The site considered here, on the DNA-binding protein HRm from Methylobacteriaceae, poses a problem of mixed chemistry. Greasy helical side chains lie right beside acidic ones, and an adjoining loop exposes bare backbone. A binder has to cover the nonpolar surface without stranding polar groups that would otherwise be satisfied by water.

Target sequence: MTLVELELVLADRLGLDAQETSRVVRGALALVAERLATGEDVKLQGFGRFSASERPARRRKDPRDGRDLDVPARRAAVFRPSRLLRERLNKPEGR

Starting nanobody (VHH): QVQLVESGGGLVQPGRSLRLSCAASGYTVSSNPMAWYRQAPGKQRELVASILRNGSTLYADSVKGRFTISRDNGKNTVYLQMNSLKPEDTAVYYCNVFMKDYWGQGTQVTVSS

This is the structural model for those sequences.
Amino acid sequence: MTLVELELVLADRLGLDAQETSRVVRGALALVAERLATGEDVKLQGFGRFSASERPARRRKDPRDGRDLDVPARRAAVFRPSRLLRERLNKPEGR
Amino acid sequence: QVQLVESGGGLVQPGRSLRLSCAASGYTVSSNPMAWYRQAPGKQRELVASILRNGSTLYADSVKGRFTISRDNGKNTVYLQMNSLKPEDTAVYYCNVFMKDYWGQGTQVTVSS
């Protein structure tokens, strides 16, 4: 499912205008990205928590030739699912 | 069962227009979100235009202002009016019920001088 598909499903289910729904969804994602860029968490109750995790600079060996590689410090976005979401993902098989 | 039959494709010169049709059976076009997709050789299928149950529409940026999706509930048919065609619009065009995996043969559109 792509972003535009999600927006269209949402707009259709709620009987909303497709373009307005697209703006709202993209605006919400932009706010999440802005908070992560400033080092703040975004906790969406019942869904999960977005955070930025810093990966420190480190040295490692290239497994092919044994050369030292410098891996620079960087930030990564991390998602931790809520208990409700984990339970939804792992509900028992069967009918 | 569900059938969606696309038609109206062809070979046209740049700047010309085509109107694609999608005749549906087993679905009511007014009761379902409908979409046009296209797939060029070597590329992934992409959403081109959609019309929701409430009549709201959304277009890919590459076709906005040039293409218009519509439906005729009396004929149970969805249309794609394609104006100002460009070579990059060359693809097989498919209609579908949005988010369903029912694909017909499609209709070929070729825009070439």
């Amino acid at each position: 499912m792509t972003l535009v598909e999600l927006e269209l499903v949402l707009a259709d289910r709620l009987g909303l205008d497709a373009q307005e729904t697209s703006r709202v969804v993209r605006g919400a994602l932009a706010l999440v990205a802005e908070r992560l860029a400033t080092g703040e968490d975004v906790k969406l109750q019942g869904f999960g928590r977005f955070s930025a995790s810093e990966r420190p600079a480190r040295r490692r060996k290239d497994p092919r030739d044994g050369r030292d590689l410098d891996v620079p410090a960087r930030r990564a976005a991390v998602f931790r699912p809520s208990r409700l979401l984990r339970e939804r993902l792992n509900k028992p098989e069967g009918r | 069962q569900v059938q969606l039959v696309e038609s109206g494709g062809g070979l046209v010169q740049p700047g010309r227009s085509l109107r694609l049709s999608c005749a549906a059976s087993g679905y009511t076009v007014s009761s379902n979100p409908m979409a046009w997709y296209r797939q060029a050789p070597g590329k992934q299928r992409e959403l081109v235009a959609s019309i929701l149950r409430n009549g709201s529409t959304l277009y890919a940026d590459s076709v906005k202002g040039r293409f218009t999706i519509s439906r005729d509930n009396g004929k149970n048919t969805v249309y794609l009016q394609m104006n100002s065609l460009k070579p990059e619009d060359t693809a097989v065009y498919y209609c579908n019920v949005f988010m369903k995996d029912y694909w017909g043969q499609g209709t070929q559109v070729t825009v070439s001088s």

None of these binders has been made or assayed, and all structures and binding effects are computed. Residues are numbered sequentially along each chain, not by an antibody scheme.

In the starting model, the nanobody's CDR2 does much of the work. Ser50, Leu52 and Leu58 gather around target Leu8, Arg53 pairs with target Asp12, and Asn54 and Ser56 form hydrogen bonds along the target's Gly15 to Ala18. Pro33 of CDR1, framework Leu47, and Phe98 and Met99 of CDR3 also lie against the target. Each step alters the incumbent, the best design so far, and is compared with it.

## Step 1: S50L

S50L in CDR2 gives a large predicted loss. Ser50 rests against target Leu8, but with leucine there the complex has no reliable modelled arrangement. Although leucine suits a nonpolar neighbour chemically, the likely trouble is a lack of room.

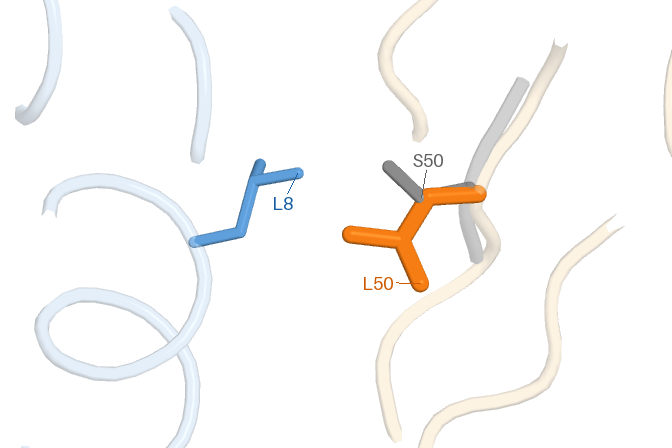
S50L beside target Leu8, with the old side chain in gray, the new one in orange and target residues in blue. Throughout, dashed lines are the polar contacts of just the one model drawn; only those that persist from model to model count as bonds in the text.

## Step 2: S56T

With S56T in CDR2, computed binding goes down sharply. Ser56 lies against target Asp17 and hydrogen-bonds to it and to the backbone of Ala18, whereas the threonine variant cannot be placed with confidence. The hydroxyl survives, so the added methyl branch may crowd the loop or turn that hydroxyl away from its partners.

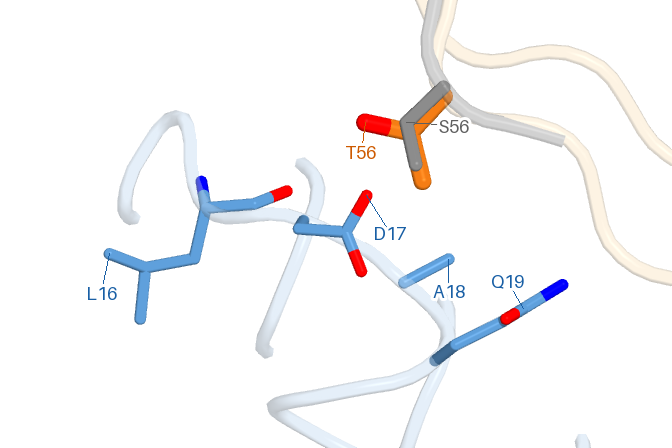
S56T, laid onto the earlier design's pose, with target Leu16, Asp17, Ala18 and Gln19.

## Step 3: L52T

L52T in CDR2 underperforms in silico. Leu52 spans target Leu8, Ala11, Asp12 and Ala18, while threonine reaches only Asp12. Hydrogen bonds from binder Arg53 and Asn54 to the backbones of Asp12 and Leu16, respectively, also disappear, suggesting that leucine both covers nonpolar surface and steadies its neighbours.

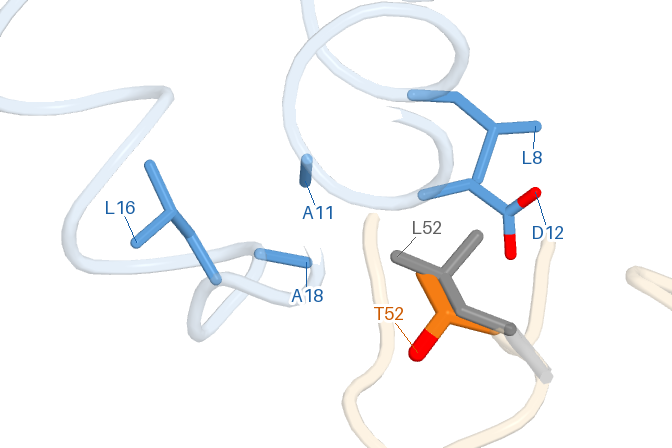
L52T among target Leu8, Ala11, Asp12, Leu16 and Ala18.

## Step 4: N54F

The CDR2 substitution N54F is predicted to impair binding severely. The amide of Asn54 bonds to the backbone of target Gly15 and Leu16. A phenyl ring is bulkier and cannot stand in for those bonds, which may be why no dependable complex emerges.

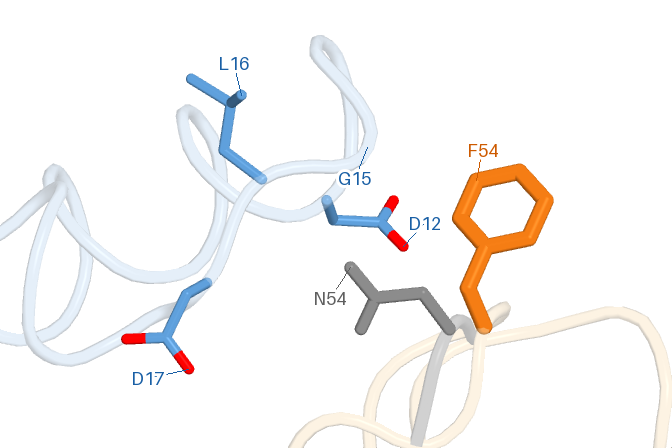
N54F near target Asp12, Gly15, Leu16 and Asp17.

## Step 5: S50G, L52N and N54Q

Together, S50G, L52N and N54Q bring a predicted loss. These CDR2 substitutions remove a side chain beside target Leu8, make the leucine over Ala11 polar, and lengthen the amide that meets Gly15 and Leu16. The variant's placement is uncertain, and the blame cannot be divided. The starting design remains the incumbent.

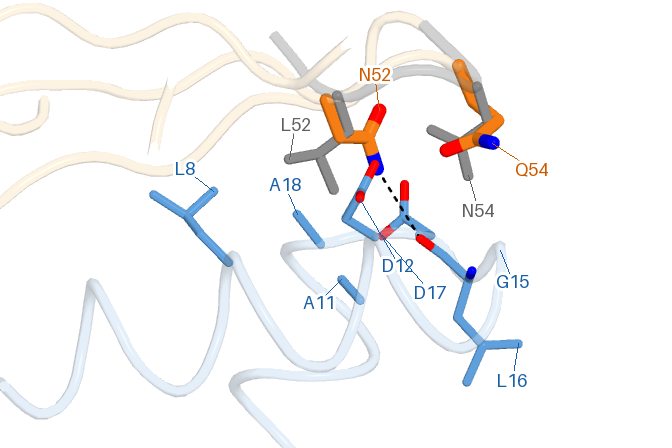
L52N and N54Q with target Leu8, Ala11, Asp12 and the Gly15 to Ala18 stretch.

## Step 6: P33S

With P33S in CDR1, the nanobody is predicted to bind more tightly. Proline merely leans on target Asp12, whereas serine donates a hydrogen bond, plausibly a better match for an acidic residue. Binder Leu47 also picks up target Leu8, although Phe98 and Met99 lose touch with Glu5. This variant becomes the incumbent.

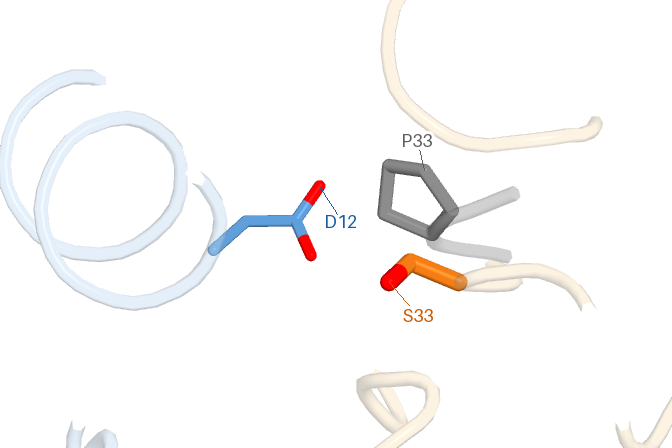
P33S next to target Asp12.

## Step 7: R53Y

R53Y in CDR2 leaves computed binding about the same. The salt bridge from Arg53 to target Asp12 gives way to a tyrosine lying against that residue. Positive charge therefore seems dispensable here, perhaps because the ring's contact compensates. The incumbent keeps Arg53.

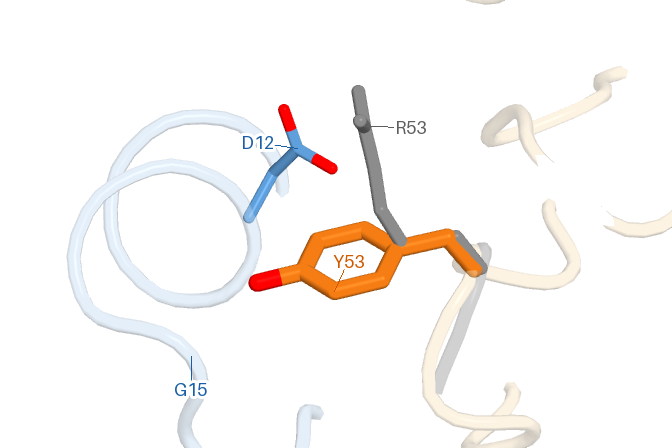
R53Y with target Asp12 and Gly15.

## Step 8: L52R, S56R and Y59V

A large predicted loss follows L52R, S56R and Y59V, all in CDR2. Beforehand, Leu52 covers target Leu8, Ala11 and Asp12, Ser56 bonds to the Ala18 backbone, and Tyr59 only grazes Val4. Afterwards there is no trustworthy pose. The arginines may be too long for these close quarters despite the acids nearby, but no single substitution is isolated.

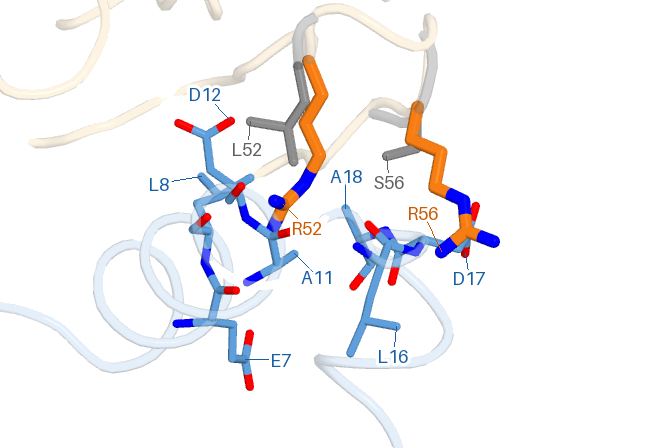
L52R and S56R, laid onto the earlier design's pose, near target Leu8, Ala11, Asp12, Asp17 and Ala18.

## Step 9: S50G

S50G alone outperforms the incumbent in silico. Glycine makes only a glancing contact with target Leu8, where serine sat against it, and binder Leu58 now reaches Glu7. Read alongside the leucine in step 1, this suggests that position 50 serves best by leaving space. It also makes glycine an unlikely culprit in step 5. Gly50 is carried forward with Ser33.

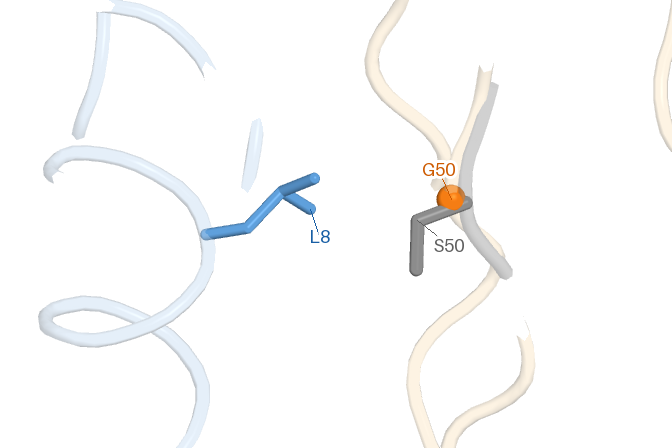
S50G beside target Leu8.

## Step 10: T57N

Computed binding is essentially unchanged by T57N in CDR2. Thr57 brushes target Ala18 and Gln19, and asparagine forms a hydrogen bond to Gln19. Such a bond at the rim may be worth little more than the bonds to water it replaces. Thr57 stays.

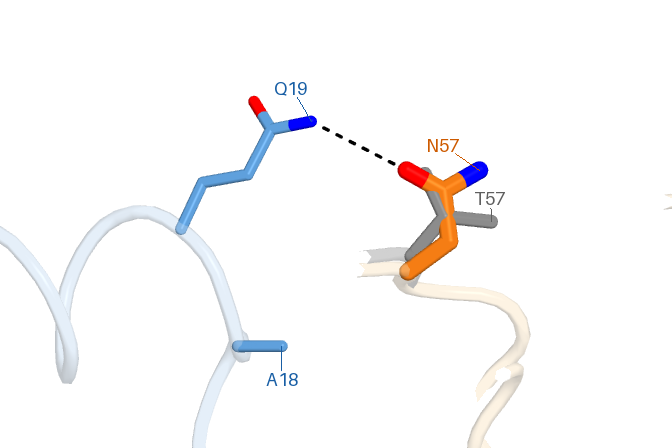
T57N with target Ala18 and Gln19.

## Step 11: V29I, S33A and L58W

The combination of V29I and S33A in CDR1 with L58W in CDR2 yields a predicted gain. Position 29 has no lasting target contact either way, and Ala33 gives up serine's hydrogen bond, only skimming target Asp12. Leu58 spreads over target Val4, Glu7, Leu8, Ala18, Gln19 and Ser22, whereas tryptophan concentrates on nonpolar Val4 and Leu8.

Elsewhere, framework Tyr37 gains a hydrogen bond to target Glu5, Arg53 gains backbone-mediated bonds with Asp12, and Leu47 lets go of Val4, Glu5 and Leu8. The broad indole ring is a plausible contributor, but the credit belongs to the set, and all three substitutions enter the incumbent.

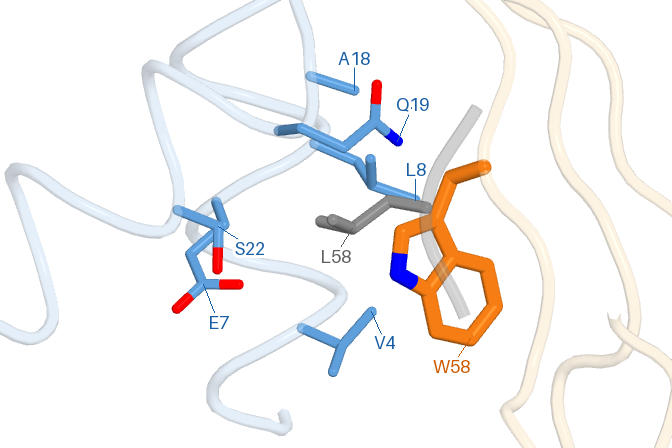
L58W with target Val4, Glu7, Leu8, Ala18, Gln19 and Ser22.

## Step 12: F98Y

With F98Y in CDR3, the design is predicted to bind more weakly. Tyrosine keeps phenylalanine's contacts with target Glu5, Leu8 and Val9 and adds a hydrogen bond to the Glu5 backbone, so the contacts do not explain the loss. One possibility is that burying the hydroxyl costs more than its bond returns.

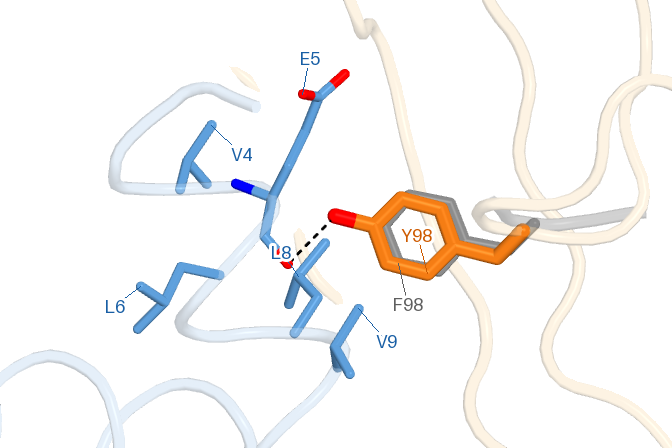
F98Y against target Val4, Glu5, Leu6, Leu8 and Val9.

## Step 13: R53D

R53D in CDR2 underperforms by a wide margin in silico. Arg53 engages target Asp12 through a salt bridge, close contact and hydrogen bonds, of which aspartate retains only the bond from its own backbone. Since neutral tyrosine is tolerated in step 7, the likelier causes are repulsion between like charges and a side chain too short to cover Asp12.

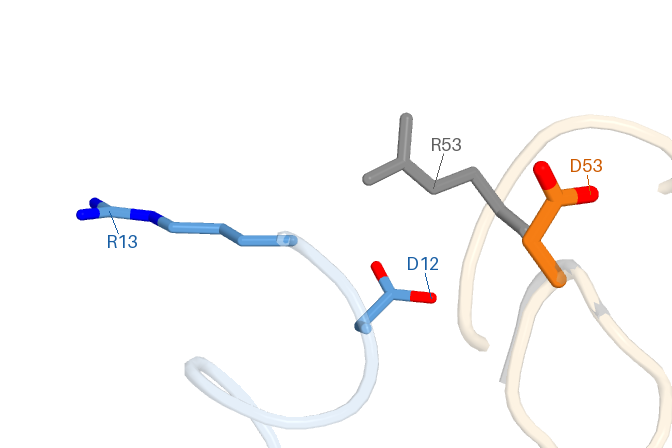
R53D with target Asp12 and Arg13.

## Step 14: S56R

Computed binding goes down with S56R on its own. Arginine forms a salt bridge with target Asp17, and binder Trp58 gains contact with Ala18. However, serine's hydrogen bonds to Asp17 and the Ala18 backbone are gone, as are those from binder Asn54 to the Leu16 backbone and from the Thr57 backbone to Gln19. The charge pair apparently cannot repay the disturbed network.

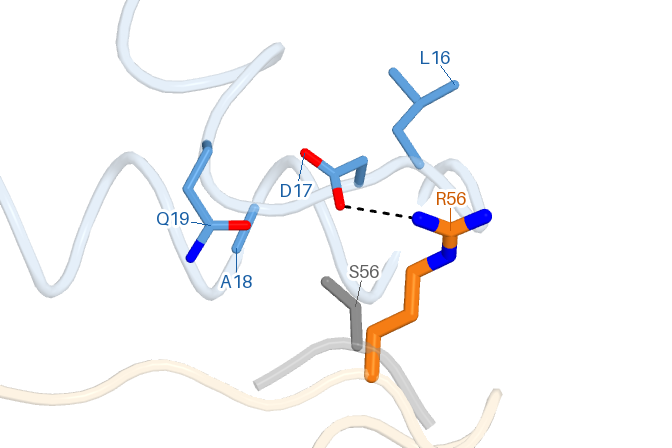
S56R with target Leu16, Asp17, Ala18 and Gln19.

## Step 15: A33Y, L52Y and W58E

A33Y in CDR1, with L52Y and W58E in CDR2, is predicted to impair binding greatly. Large rings replace the alanine beside target Asp12 and the leucine on Ala11 and Asp12, while a carboxylate replaces the tryptophan over Val4 and Leu8. The model finds no convincing way to seat this variant. Crowding and lost nonpolar cover could both contribute.

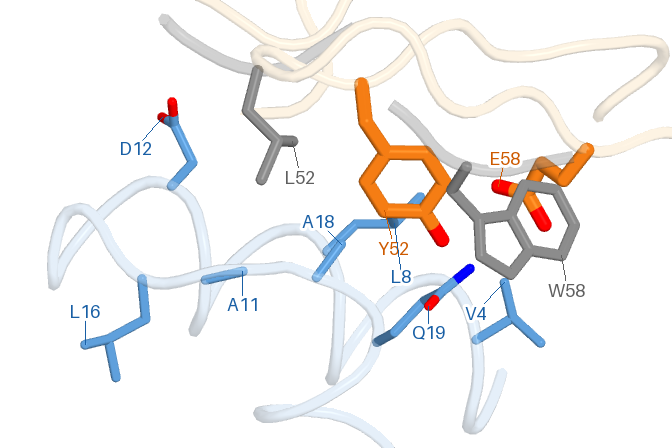
L52Y and W58E near target Val4, Leu8, Ala11, Asp12 and Ala18.

## Step 16: A33Y

A33Y by itself produces a large predicted loss. Alanine lightly touches target Asp12, whereas tyrosine lies against Leu8, and binder Met99 loses Glu5. The ring probably intrudes on an already occupied part of the interface, and it could account for much of the loss in step 15.

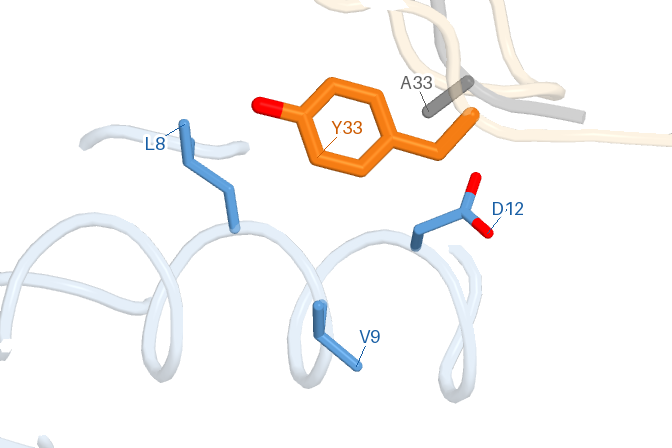
A33Y with target Leu8, Val9 and Asp12.

## Step 17: N54A, S56A and M99H

With N54A and S56A in CDR2 and M99H in CDR3, computed binding falls steeply. None of the new residues holds a stable contact. The alanines forfeit the hydrogen bonds along target Gly15 to Ala18, and histidine abandons methionine's place on Glu5 and Val9. Binder Leu52 also loses Ala11, and Thr57 its bond to Gln19. The interface seems to loosen broadly, though each substitution's share is unknown.

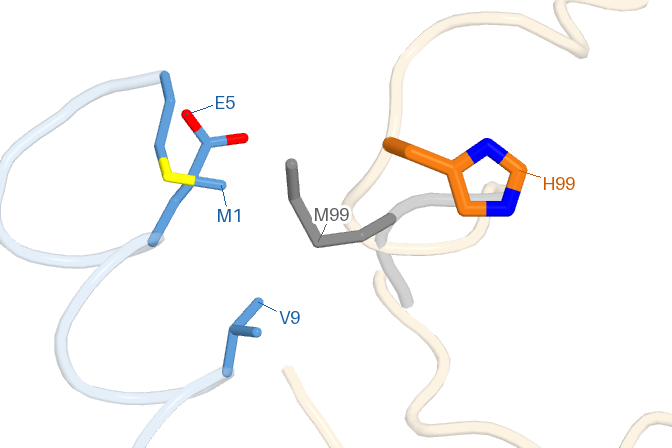
M99H with target Met1, Glu5 and Val9.

## Step 18: A33N, S56Q and W58I

The variant with A33N in CDR1 and S56Q and W58I in CDR2 is predicted to bind far more weakly. It enlarges the residue beside target Asp12, replaces the serine bonded to Asp17 and Ala18, and shrinks the cover over Val4 and Leu8. No well-defined complex results, so any of these could be responsible.

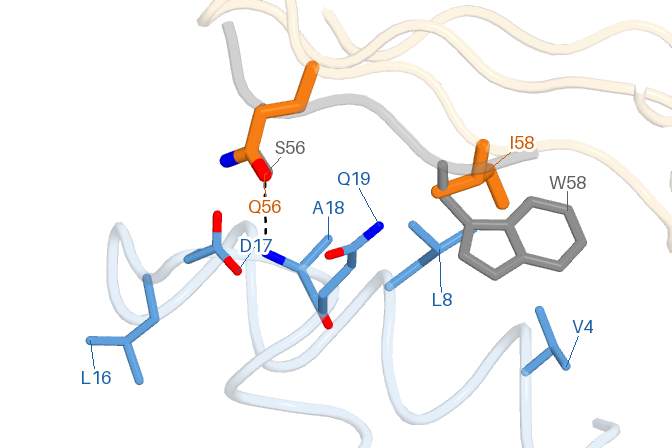
S56Q and W58I with target Val4, Leu8 and the Leu16 to Gln19 stretch.

## What the target wants

The best design overall is the incumbent from step 11, which differs from the start by V29I, P33A, S50G and L58W. It is predicted to bind far more tightly than the starting nanobody, although confidence in its modelled interface is only moderate.

Final sequence: QVQLVESGGGLVQPGRSLRLSCAASGYTISSNAMAWYRQAPGKQRELVAGILRNGSTWYADSVKGRFTISRDNGKNTVYLQMNSLKPEDTAVYYCNVFMKDYWGQGTQVTVSS

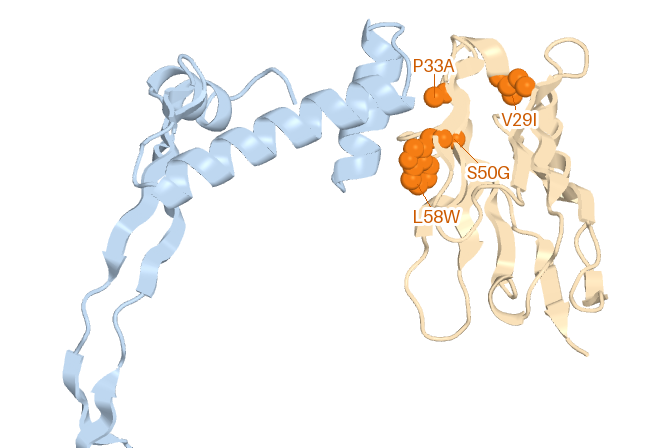
The whole final complex, with the target in pale blue, the binder in pale orange and the side chains that differ from the start as orange spheres.

The predictions favor nonpolar cover for the target's helix: binder Leu52 on Ala11 and Asp12, Phe98 on Glu5, Leu8 and Val9, and Trp58 on Val4 and Leu8, though the tryptophan is only assessed alongside other substitutions. Met99 and Tyr37 complete the contacts around Glu5. Binder positions 33 and 50 do best when small, with serine or alanine at 33 and glycine at 50.

Along the target's Gly15 to Ala18, the predictions favor short hydrogen-bonding side chains, specifically Asn54 and Ser56, where even threonine is a poor substitute for the serine. Facing target Asp12, position 53 accepts arginine or tyrosine.

They argue against bulk at binder positions 33, 50 and 54, an acid at 53, a short polar residue at 52 and an added hydroxyl at 98. A new hydrogen bond or salt bridge is not reason enough for a substitution, since those formed by Asn57, Tyr98 and Arg56 bring no predicted gain.